# Nanobody variants against Mucilaginibacter DinB

The target is damage-inducible protein DinB from Mucilaginibacter.

Target sequence: MMKNYFIRLFNYDAHANRQMNGLIAQFGGLEKSRGWMAHLLAAQQIWLLRCKNLPAPGVPLWPDNSTEEMTGFITANHADWLSYLETLQPQNFDRVITYKTLKGDGFENTLSDILAHVINHGTHHRAQIGQHLKQAGATLPANDYILYVRDLEKTTS

Starting nanobody (VHH), numbered sequentially along the chain: EVQLVESGGGLVQPGGSLRLSCAASGFDISLYYLSWVRQAPGKGLEWIGRIKNTGRTKYNPSLQSLVTISRDNSKNTLYLQMNSLRAEDTATYYCAREIIFPGKPYYWGQGTTVTVSS

Modelled complex:
């Protein structure tokens, strides 16, 4: 139950990221929005490494990626996250993940809270990107999560 | 699971050329940064270069005239072309998949050994 719910959320995340990255590419010269998208994707990779108990970089993540590169990274991160989620059993969602911040401070969070954070973090930065795009004259798609869910219901019998 | 398997190493005479291959499985190489790294006997790791998911390359300045990195996405395979080989190019050569930040090799192959000797 929780596995399929998070798979749907990560599918939405990739969909929304593709929409926003496409608009950033269309409007050119949007360095702040490109930076926010790059940060969003780098953070997803770092959180995945933490969930796998693998070494993660300890420095702030503001890569200078092009929108062309990020088109690939959206798909790569999505594939890597789905592969990880598919390995999970129901009881794994309550397990505690231990990690360190850039300052070396240690924290513990449940896997379910980390998964929710990754999704919320994506929504947070997409909102920043959306505001910047609107200031540049873009018309934003209606991309709320509940609209994505409604579209899934139309395409699934 | 991510796997990288290097091949094409062996003995080559000074002045010769060699093309190394890296067969990738468990992921689509077209989506990631990939790199070549080498380690000469008794030495540390030396970064050779990277190919970005866009296909653009960047090289170690000290090696850029001697090497070319390429890929064939349809075969999921990375290549390293080396020319004008010298004894100091004797090393184990590794391919790697990088993480986005800080752009460092993260998933590694087992390596293939190149010996340049007369």
């Amino acid at each position: 139950m929780m596995k399929n719910y998070f798979i749907r959320l990560f599918n939405y995340d990739a969909h929304a990221n593709r929409q926003m990255n496409g608009l950033i590419a269309q409007f050119g010269g949007l360095e702040k929005s490109r930076g926010w998208m790059a940060h969003l994707l780098a953070a997803q990779q770092i959180w995945l490494l933490r969930c796998k108990n693998l070494p993660a970089p300890g420095v702030p993540l503001w890569p200078d990626n092009s929108t062309e590169e990020m088109t690939g990274f959206i798909t790569a991160n999505h594939a890597d996250w789905l592969s990880y989620l598919e390995t999970l059993q129901p009881q794994n969602f309550d397990r505690v993940i231990t990690y360190k911040t850039l300052k070396g401070d240690g924290f513990e969070n449940t896997l379910s809270d980390i998964l929710a954070h990754v999704i919320n973090h994506g929504t947070h930065h997409r909102a920043q990107i959306g505001q910047h795009l609107k200031q540049a004259g873009a018309t934003l798609p209606a991309n709320d999560y509940i609209l994505y869910v409604r579209d899934l219901e139309k395409t699934t019998s | 699971e991510v796997q990288l398997v290097e091949s094409g190493g062996g003995l080559v005479q000074p002045g010769g050329s060699l093309r190394l291959s890296c067969a990738a499985s468990g992921f689509d190489i077209s989506l990631y940064y990939l790199s070549w790294v080498r380690q000469a006997p008794g030495k540390g790791l030396e970064w050779i270069g990277r190919i970005k998911n866009t296909g653009r390359t960047k090289y170690n300045p000290s090696l850029q005239s001697l090497v070319t990195i390429s890929r064939d996405n349809s075969k999921n395979t990375l290549y390293l072309q080396m020319n004008s080989l010298r004894a100091e190019d004797t090393a184990t050569y590794y391919c790697a998949r990088e993480i986005i930040f800080p752009g460092k090799p993260y998933y590694w192959g087992q390596g293939t050994t190149v010996t340049v000797s007369s």

All structures and binding outcomes here are computed predictions, not measurements.

## Thr54 to Tyr and Phe101 to Met

Q: What happens when the binder takes Thr54 to Tyr in CDR2 and Phe101 to Met in CDR3?

A: Predicted affinity decreases, so the starting design remains the parent. Thr54 originally rests against target Glu68 and Glu69, while Phe101 lies along a largely nonpolar target loop at Pro57, Val59, Pro60, Leu61 and Pro63. An aromatic ring may suit those prolines better than flexible methionine, but the variant cannot be placed reliably, and either substitution could be responsible.

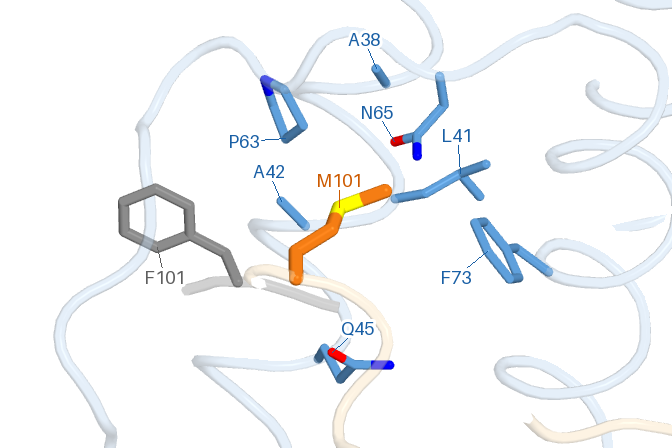
Phe101 to Met near target Leu41, Pro63 and Phe73, with the old side chain gray, the new one orange and target residues blue. Each close-up shows one of several predicted models, with close polar atoms joined by dashes; the text goes by what most predictions agree on, which may be fewer bonds.

## Tyr106 to Trp

Q: How does a larger aromatic, Tyr106 to Trp, fare in CDR3?

A: It is predicted to be deleterious. The parent's tyrosine touches target Leu49, Leu54 and Pro55 and hydrogen bonds to the Pro55 backbone. Tryptophan is bulkier and lacks the hydroxyl, so it may fit this surface poorly, though there is no dependable model of its contacts.

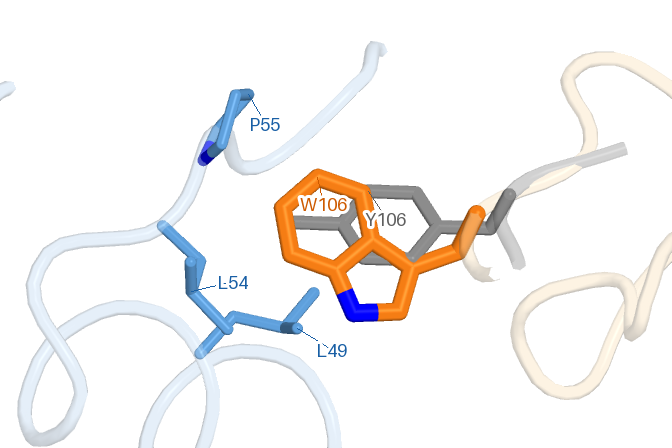
Tyr106 to Trp beside target Leu49, Leu54 and Pro55.

## Asn53 to Tyr and Thr54 to Arg

Q: What comes of Asn53 to Tyr with Thr54 to Arg in CDR2?

A: A predicted loss. In the parent, Asn53 hydrogen bonds to the backbone of target Glu69 and touches Phe73, while Thr54 meets Glu68 and Glu69. Arginine would seem to complement those acids, yet the variant's position on the target is uncertain. The larger side chains together may crowd this helix.

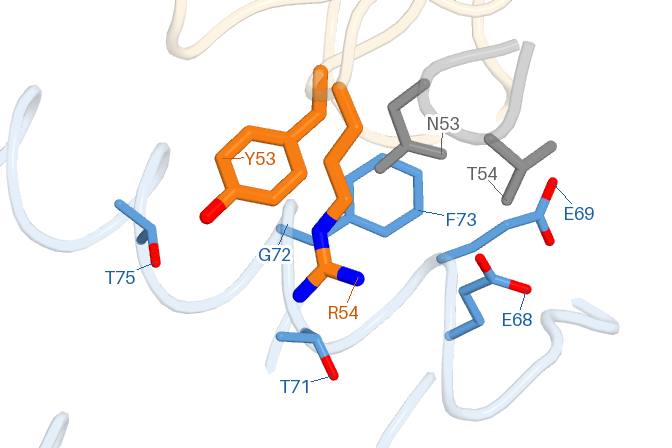
Asn53 to Tyr and Thr54 to Arg near target Glu68, Glu69 and Phe73.

## Tyr106 to Val

Q: What does a smaller side chain, Tyr106 to Val, do in CDR3?

A: It is predicted to be about neutral, and the parent keeps tyrosine. Valine still touches target Leu49 but gives up Leu54 and Pro55, including the backbone hydrogen bond. New packing elsewhere may compensate: binder Tyr107 against target Leu54, and binder Tyr32 against target Asp80.

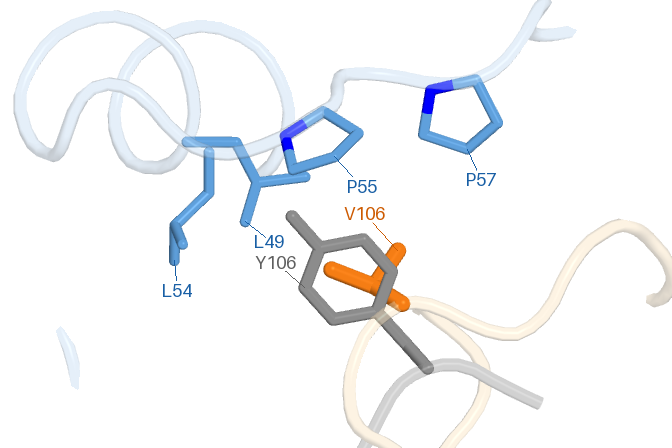
Tyr106 to Val with target Leu49, Leu54, Pro55 and Pro57.

## Tyr33 to Phe and Lys52 to Arg

Q: What is the effect of Tyr33 to Phe in CDR1 with Lys52 to Arg in CDR2?

A: Predicted affinity increases, and this variant becomes the parent. Phe33 loses tyrosine's hydrogen bond to target Glu69 but stays against Glu69 and Phe73, and Arg52 preserves the salt bridge to Glu69. Elsewhere, binder Leu31 loses target Gly72, Asn53 stops packing against Glu69, and Ile100 loses its backbone hydrogen bond to target Gln45. These contacts do not explain the gain, and neither substitution can be credited alone.

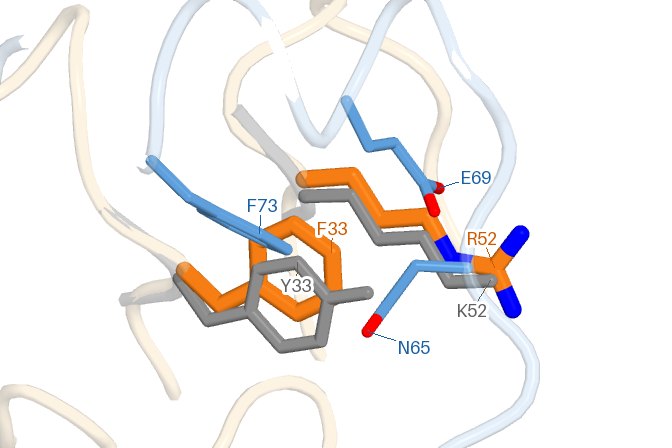
Tyr33 to Phe and Lys52 to Arg near target Asn65, Glu69 and Phe73.

## Leu31 to Asp and Arg56 to His

Q: How does the new parent respond to Leu31 to Asp in CDR1 and Arg56 to His in CDR2?

A: With a large predicted loss, and no reliable bound structure. Leu31 sits against target Thr75 and Ala76 in the parent, whereas binder Arg56 has no consistent partner. Putting a charge against that small, mostly nonpolar patch is plausibly costly, although the histidine could also matter indirectly.

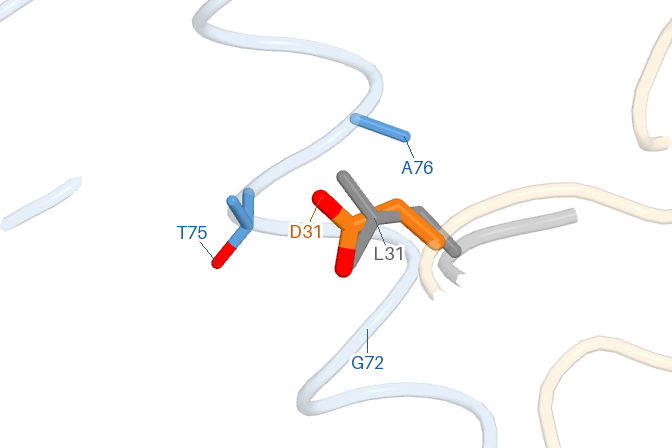
Leu31 to Asp beside target Gly72, Thr75 and Ala76.

## Tyr32 to Arg and Ile100 to Arg

Q: What about Tyr32 to Arg in CDR1 together with Ile100 to Arg in CDR3?

A: Predicted affinity decreases sharply. In the parent, Tyr32 covers target Ala76 and hydrogen bonds to Asp80, while Ile100 nestles among target Ala42, Ile46 and Val59. Burying arginine among those nonpolar groups would be expected to carry a penalty, but the modelled complex is too uncertain to show where either arginine goes.

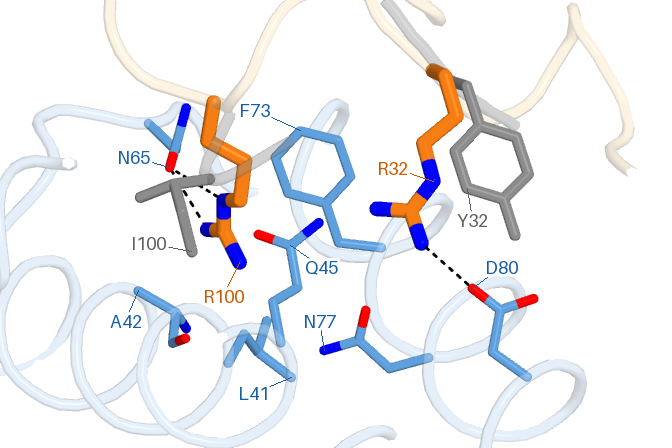
Tyr32 to Arg and Ile100 to Arg with target Ala42, Gln45, Phe73 and Asp80.

## Ile99 to Leu and Pro102 to Ser

Q: What follows from Ile99 to Leu and Pro102 to Ser, both in CDR3?

A: A large predicted gain, and both are carried forward. Leu99 keeps isoleucine's contacts with target Gln45, Leu49 and Pro57 and adds Ala56 and Val59. Where Pro102 only grazes target Pro63, Ser102 lies against Gly58 and Val59. Leucine branches farther from the backbone and serine lifts proline's constraint, which together may let CDR3 settle against the target loop.

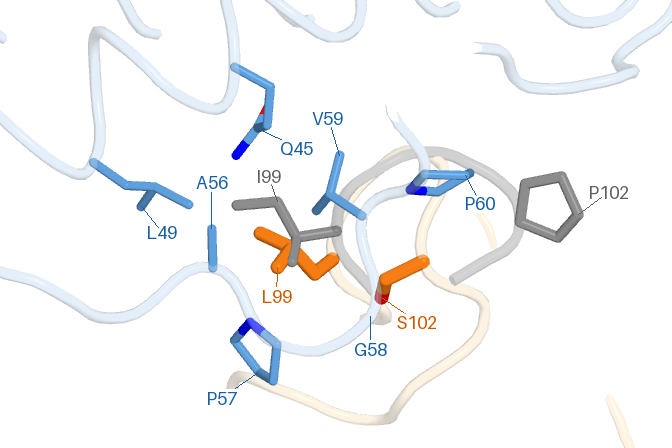
Ile99 to Leu and Pro102 to Ser near target Gln45, Leu49 and the loop from Ala56 to Pro60.

## Thr54 to Lys and Tyr106 to Thr

Q: How do Thr54 to Lys in CDR2 and Tyr106 to Thr in CDR3 perform?

A: The pair is predicted to be strongly deleterious. Despite its complementary charge, Lys54 fails to keep threonine's contacts with target Glu68 and Glu69. Thr106 retains target Leu49 and the Pro55 backbone hydrogen bond but loses Pro57. The binder also shifts: Ile100 regains its backbone bond to target Gln45, but Leu31 leaves Thr75 and Ala76, and Asn53 loses its bond to the Glu69 backbone. The cost may therefore be spread across the interface.

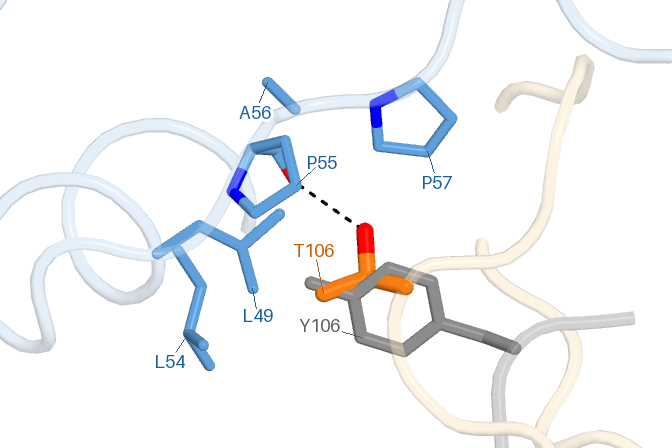
Tyr106 to Thr beside target Leu49, Pro55 and Pro57.

## Tyr32 to Ala and Phe33 to Leu

Q: What happens when Tyr32 to Ala and Phe33 to Leu replace neighboring aromatics in CDR1?

A: Predicted affinity decreases steeply. Ala32 no longer reaches target Ala76 or Asp80, and Leu33 keeps Phe73 but loses Glu69. As the binder repositions, Ile100 gains contact with target Ala42 and backbone hydrogen bonds to Gln45 and Asn65, while Leu99 loses target Ala56 and Val59, and Phe101 loses Leu41. The rings may help hold the orientation that CDR3 needs.

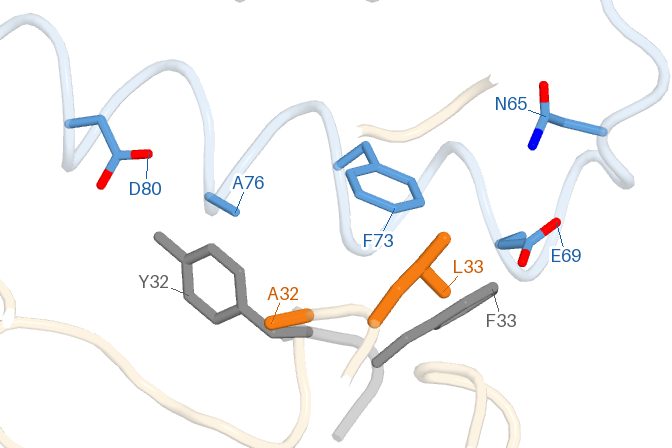
Tyr32 to Ala and Phe33 to Leu near target Glu69, Phe73, Ala76 and Asp80.

## Leu99 to Trp

Q: What does Leu99 to Trp do on its own in CDR3?

A: It brings a large predicted loss. Tryptophan keeps target Gln45, Leu49 and Pro57 and adds Ile46, but gives up Ala56 and Val59. Binder Ser102 also leaves target Gly58 and Val59, and binder Arg97 loses its salt bridge to Asp80. The bulky ring probably keeps the rest of CDR3 from seating closely.

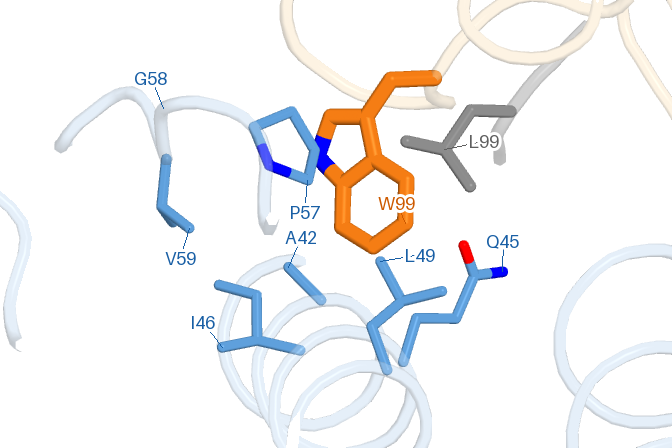
Leu99 to Trp among target Gln45, Ile46, Leu49, Pro57 and Val59.

## Lys58 to Asp

Q: How does a charge reversal in the binder's CDR2, Lys58 to Asp, play out?

A: It is predicted to be beneficial and joins the parent. Neither lysine nor aspartate makes lasting contact with the target, so direct interactions do not explain the result. An effect on the binder's own loop or charge balance is possible.

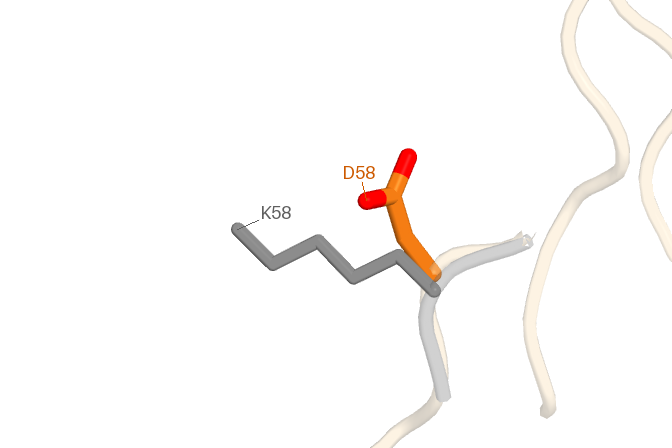
Lys58 to Asp, with no target residue near enough to be drawn.

## Phe33 to Tyr and Thr54 to Asn

Q: What results from the CDR1 reversion Phe33 to Tyr, paired with Thr54 to Asn in CDR2?

A: The result is a large predicted loss. Tyr33 stays against target Glu69 and Phe73 and adds hydrogen bonds to Asn65 and Glu69. Asn54 touches target Glu68 but loses threonine's contact with Glu69. Either substitution may be responsible, and added hydrogen bonds need not help, since polar groups must shed water to form them.

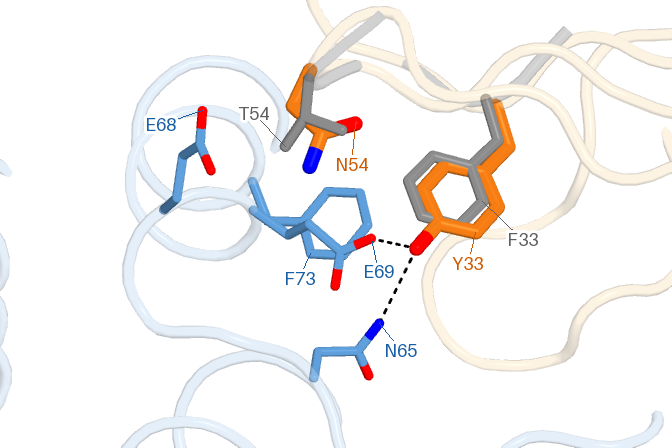
Phe33 to Tyr and Thr54 to Asn with target Asn65, Glu68, Glu69 and Phe73.

## Leu31 to Met and Arg97 to Ser

Q: Where do Leu31 to Met in CDR1 and Arg97 to Ser in CDR3 leave the binder?

A: Far below the parent in predicted affinity, with no trustworthy placement on the target. The parent's Leu31 lies along target Gly72, Thr75 and Ala76, and Arg97 pairs with target Asp80. Methionine stays nonpolar, whereas serine cannot form that salt bridge, which suggests a cause that this pair cannot isolate.

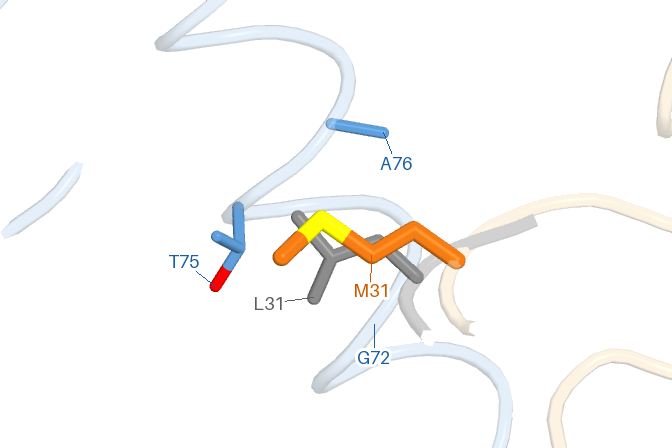
Leu31 to Met near target Gly72, Thr75 and Ala76.

## Leu99 to Ile and Ser102 to Arg

Q: How does CDR3 respond to Leu99 to Ile with Ser102 to Arg?

A: Predicted affinity decreases greatly. Ile99 holds target Gln45 and Pro57 but loses Leu49, Ala56 and Val59. Arg102 gives up serine's contacts with target Gly58 and Val59 and finds no stable replacement. Binder Phe101 also loses target Leu41, Asn65 and Phe73, although Ile100 picks up Leu41 and Tyr106 packs against Pro55. The fit here appears sensitive to side-chain shape.

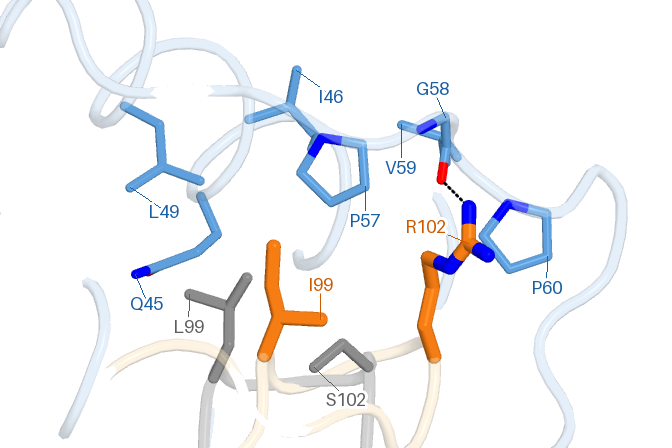
Leu99 to Ile and Ser102 to Arg near target Gln45, Leu49, Pro57 and Val59.

## Tyr106 to Leu

Q: What is the effect of Tyr106 to Leu in CDR3?

A: It is predicted to be strongly deleterious. Tyrosine rests on target Leu49 and Pro57 and hydrogen bonds to the Pro55 backbone, while leucine only brushes Leu49 and Pro55. A new contact between binder Phe101 and target Ala38 apparently does not compensate. Since valine is about neutral in the starting design, tyrosine's value may depend on the surrounding loop.

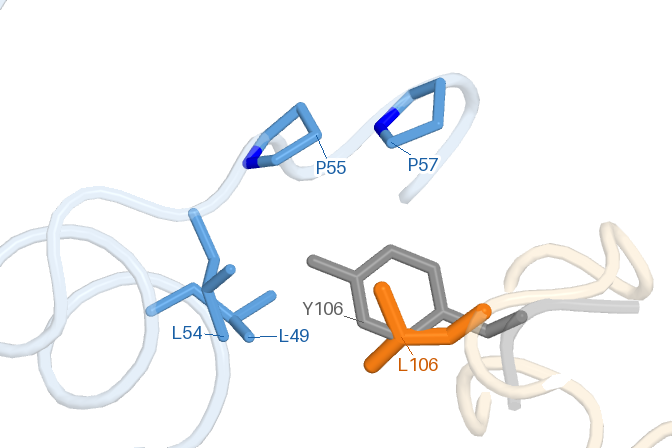
Tyr106 to Leu beside target Leu49, Pro55 and Pro57.

## Thr54 to Asn and Tyr106 to Val

Q: How do Thr54 to Asn in CDR2 and Tyr106 to Val in CDR3 fare in this parent?

A: They give a large predicted loss. Asn54 again keeps target Glu68 and loses Glu69. Val106 now has no persistent contact, giving up target Leu49, Pro57 and the Pro55 hydrogen bond. Valine's earlier neutrality may not transfer to this parent, or asparagine may account for the loss.

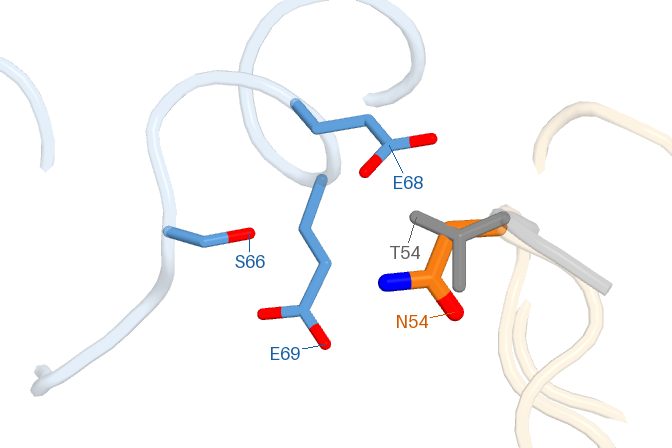
Thr54 to Asn near target Ser66, Glu68 and Glu69.

## The best design and what the target favors

The best design carries Tyr33 to Phe, Lys52 to Arg, Lys58 to Asp, Ile99 to Leu and Pro102 to Ser. It shows a large predicted gain over the start, and its interface is modelled with confidence.

Its sequence is: EVQLVESGGGLVQPGGSLRLSCAASGFDISLYFLSWVRQAPGKGLEWIGRIRNTGRTDYNPSLQSLVTISRDNSKNTLYLQMNSLRAEDTATYYCARELIFSGKPYYWGQGTTVTVSS

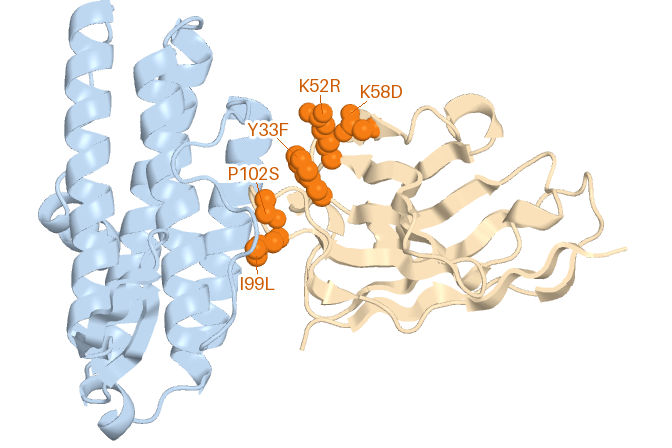
The whole complex, with the target pale blue, the binder pale orange and side chains that differ from the start as orange spheres.

Along the target helix from Glu68 to Asp80, the predictions favor close packing flanked by salt bridges, from binder Arg52 to Glu69 and from binder Arg97 to Asp80. The binder supplies nonpolar Leu31 against target Thr75 and Ala76, aromatic Tyr32 bonding to Asp80, and Phe33 against Phe73. Compact, polar Asn53 and Thr54 sit close to target Glu69. Away from the interface, binder Asp58 is favored over lysine for reasons that remain unclear.

Around target Gln45, Leu49 and the following loop, the predictions favor a closely fitted, mostly nonpolar CDR3. That means Leu99 paired with small Ser102, hydrophobic Ile100 and Phe101 reaching target Phe73, and Tyr106 providing both packing and a hydrogen bond to the target's Pro55 backbone.

They disfavor tryptophan at binder positions 99 and 106, and smaller residues at 106 once Leu99 and Ser102 are present. Variants that put charges at 31, 32, 54, 100 or 102, otherwise replace Thr54, or remove Arg97 or the rings at 32 and 33 also lose predicted affinity, although that evidence comes from paired substitutions.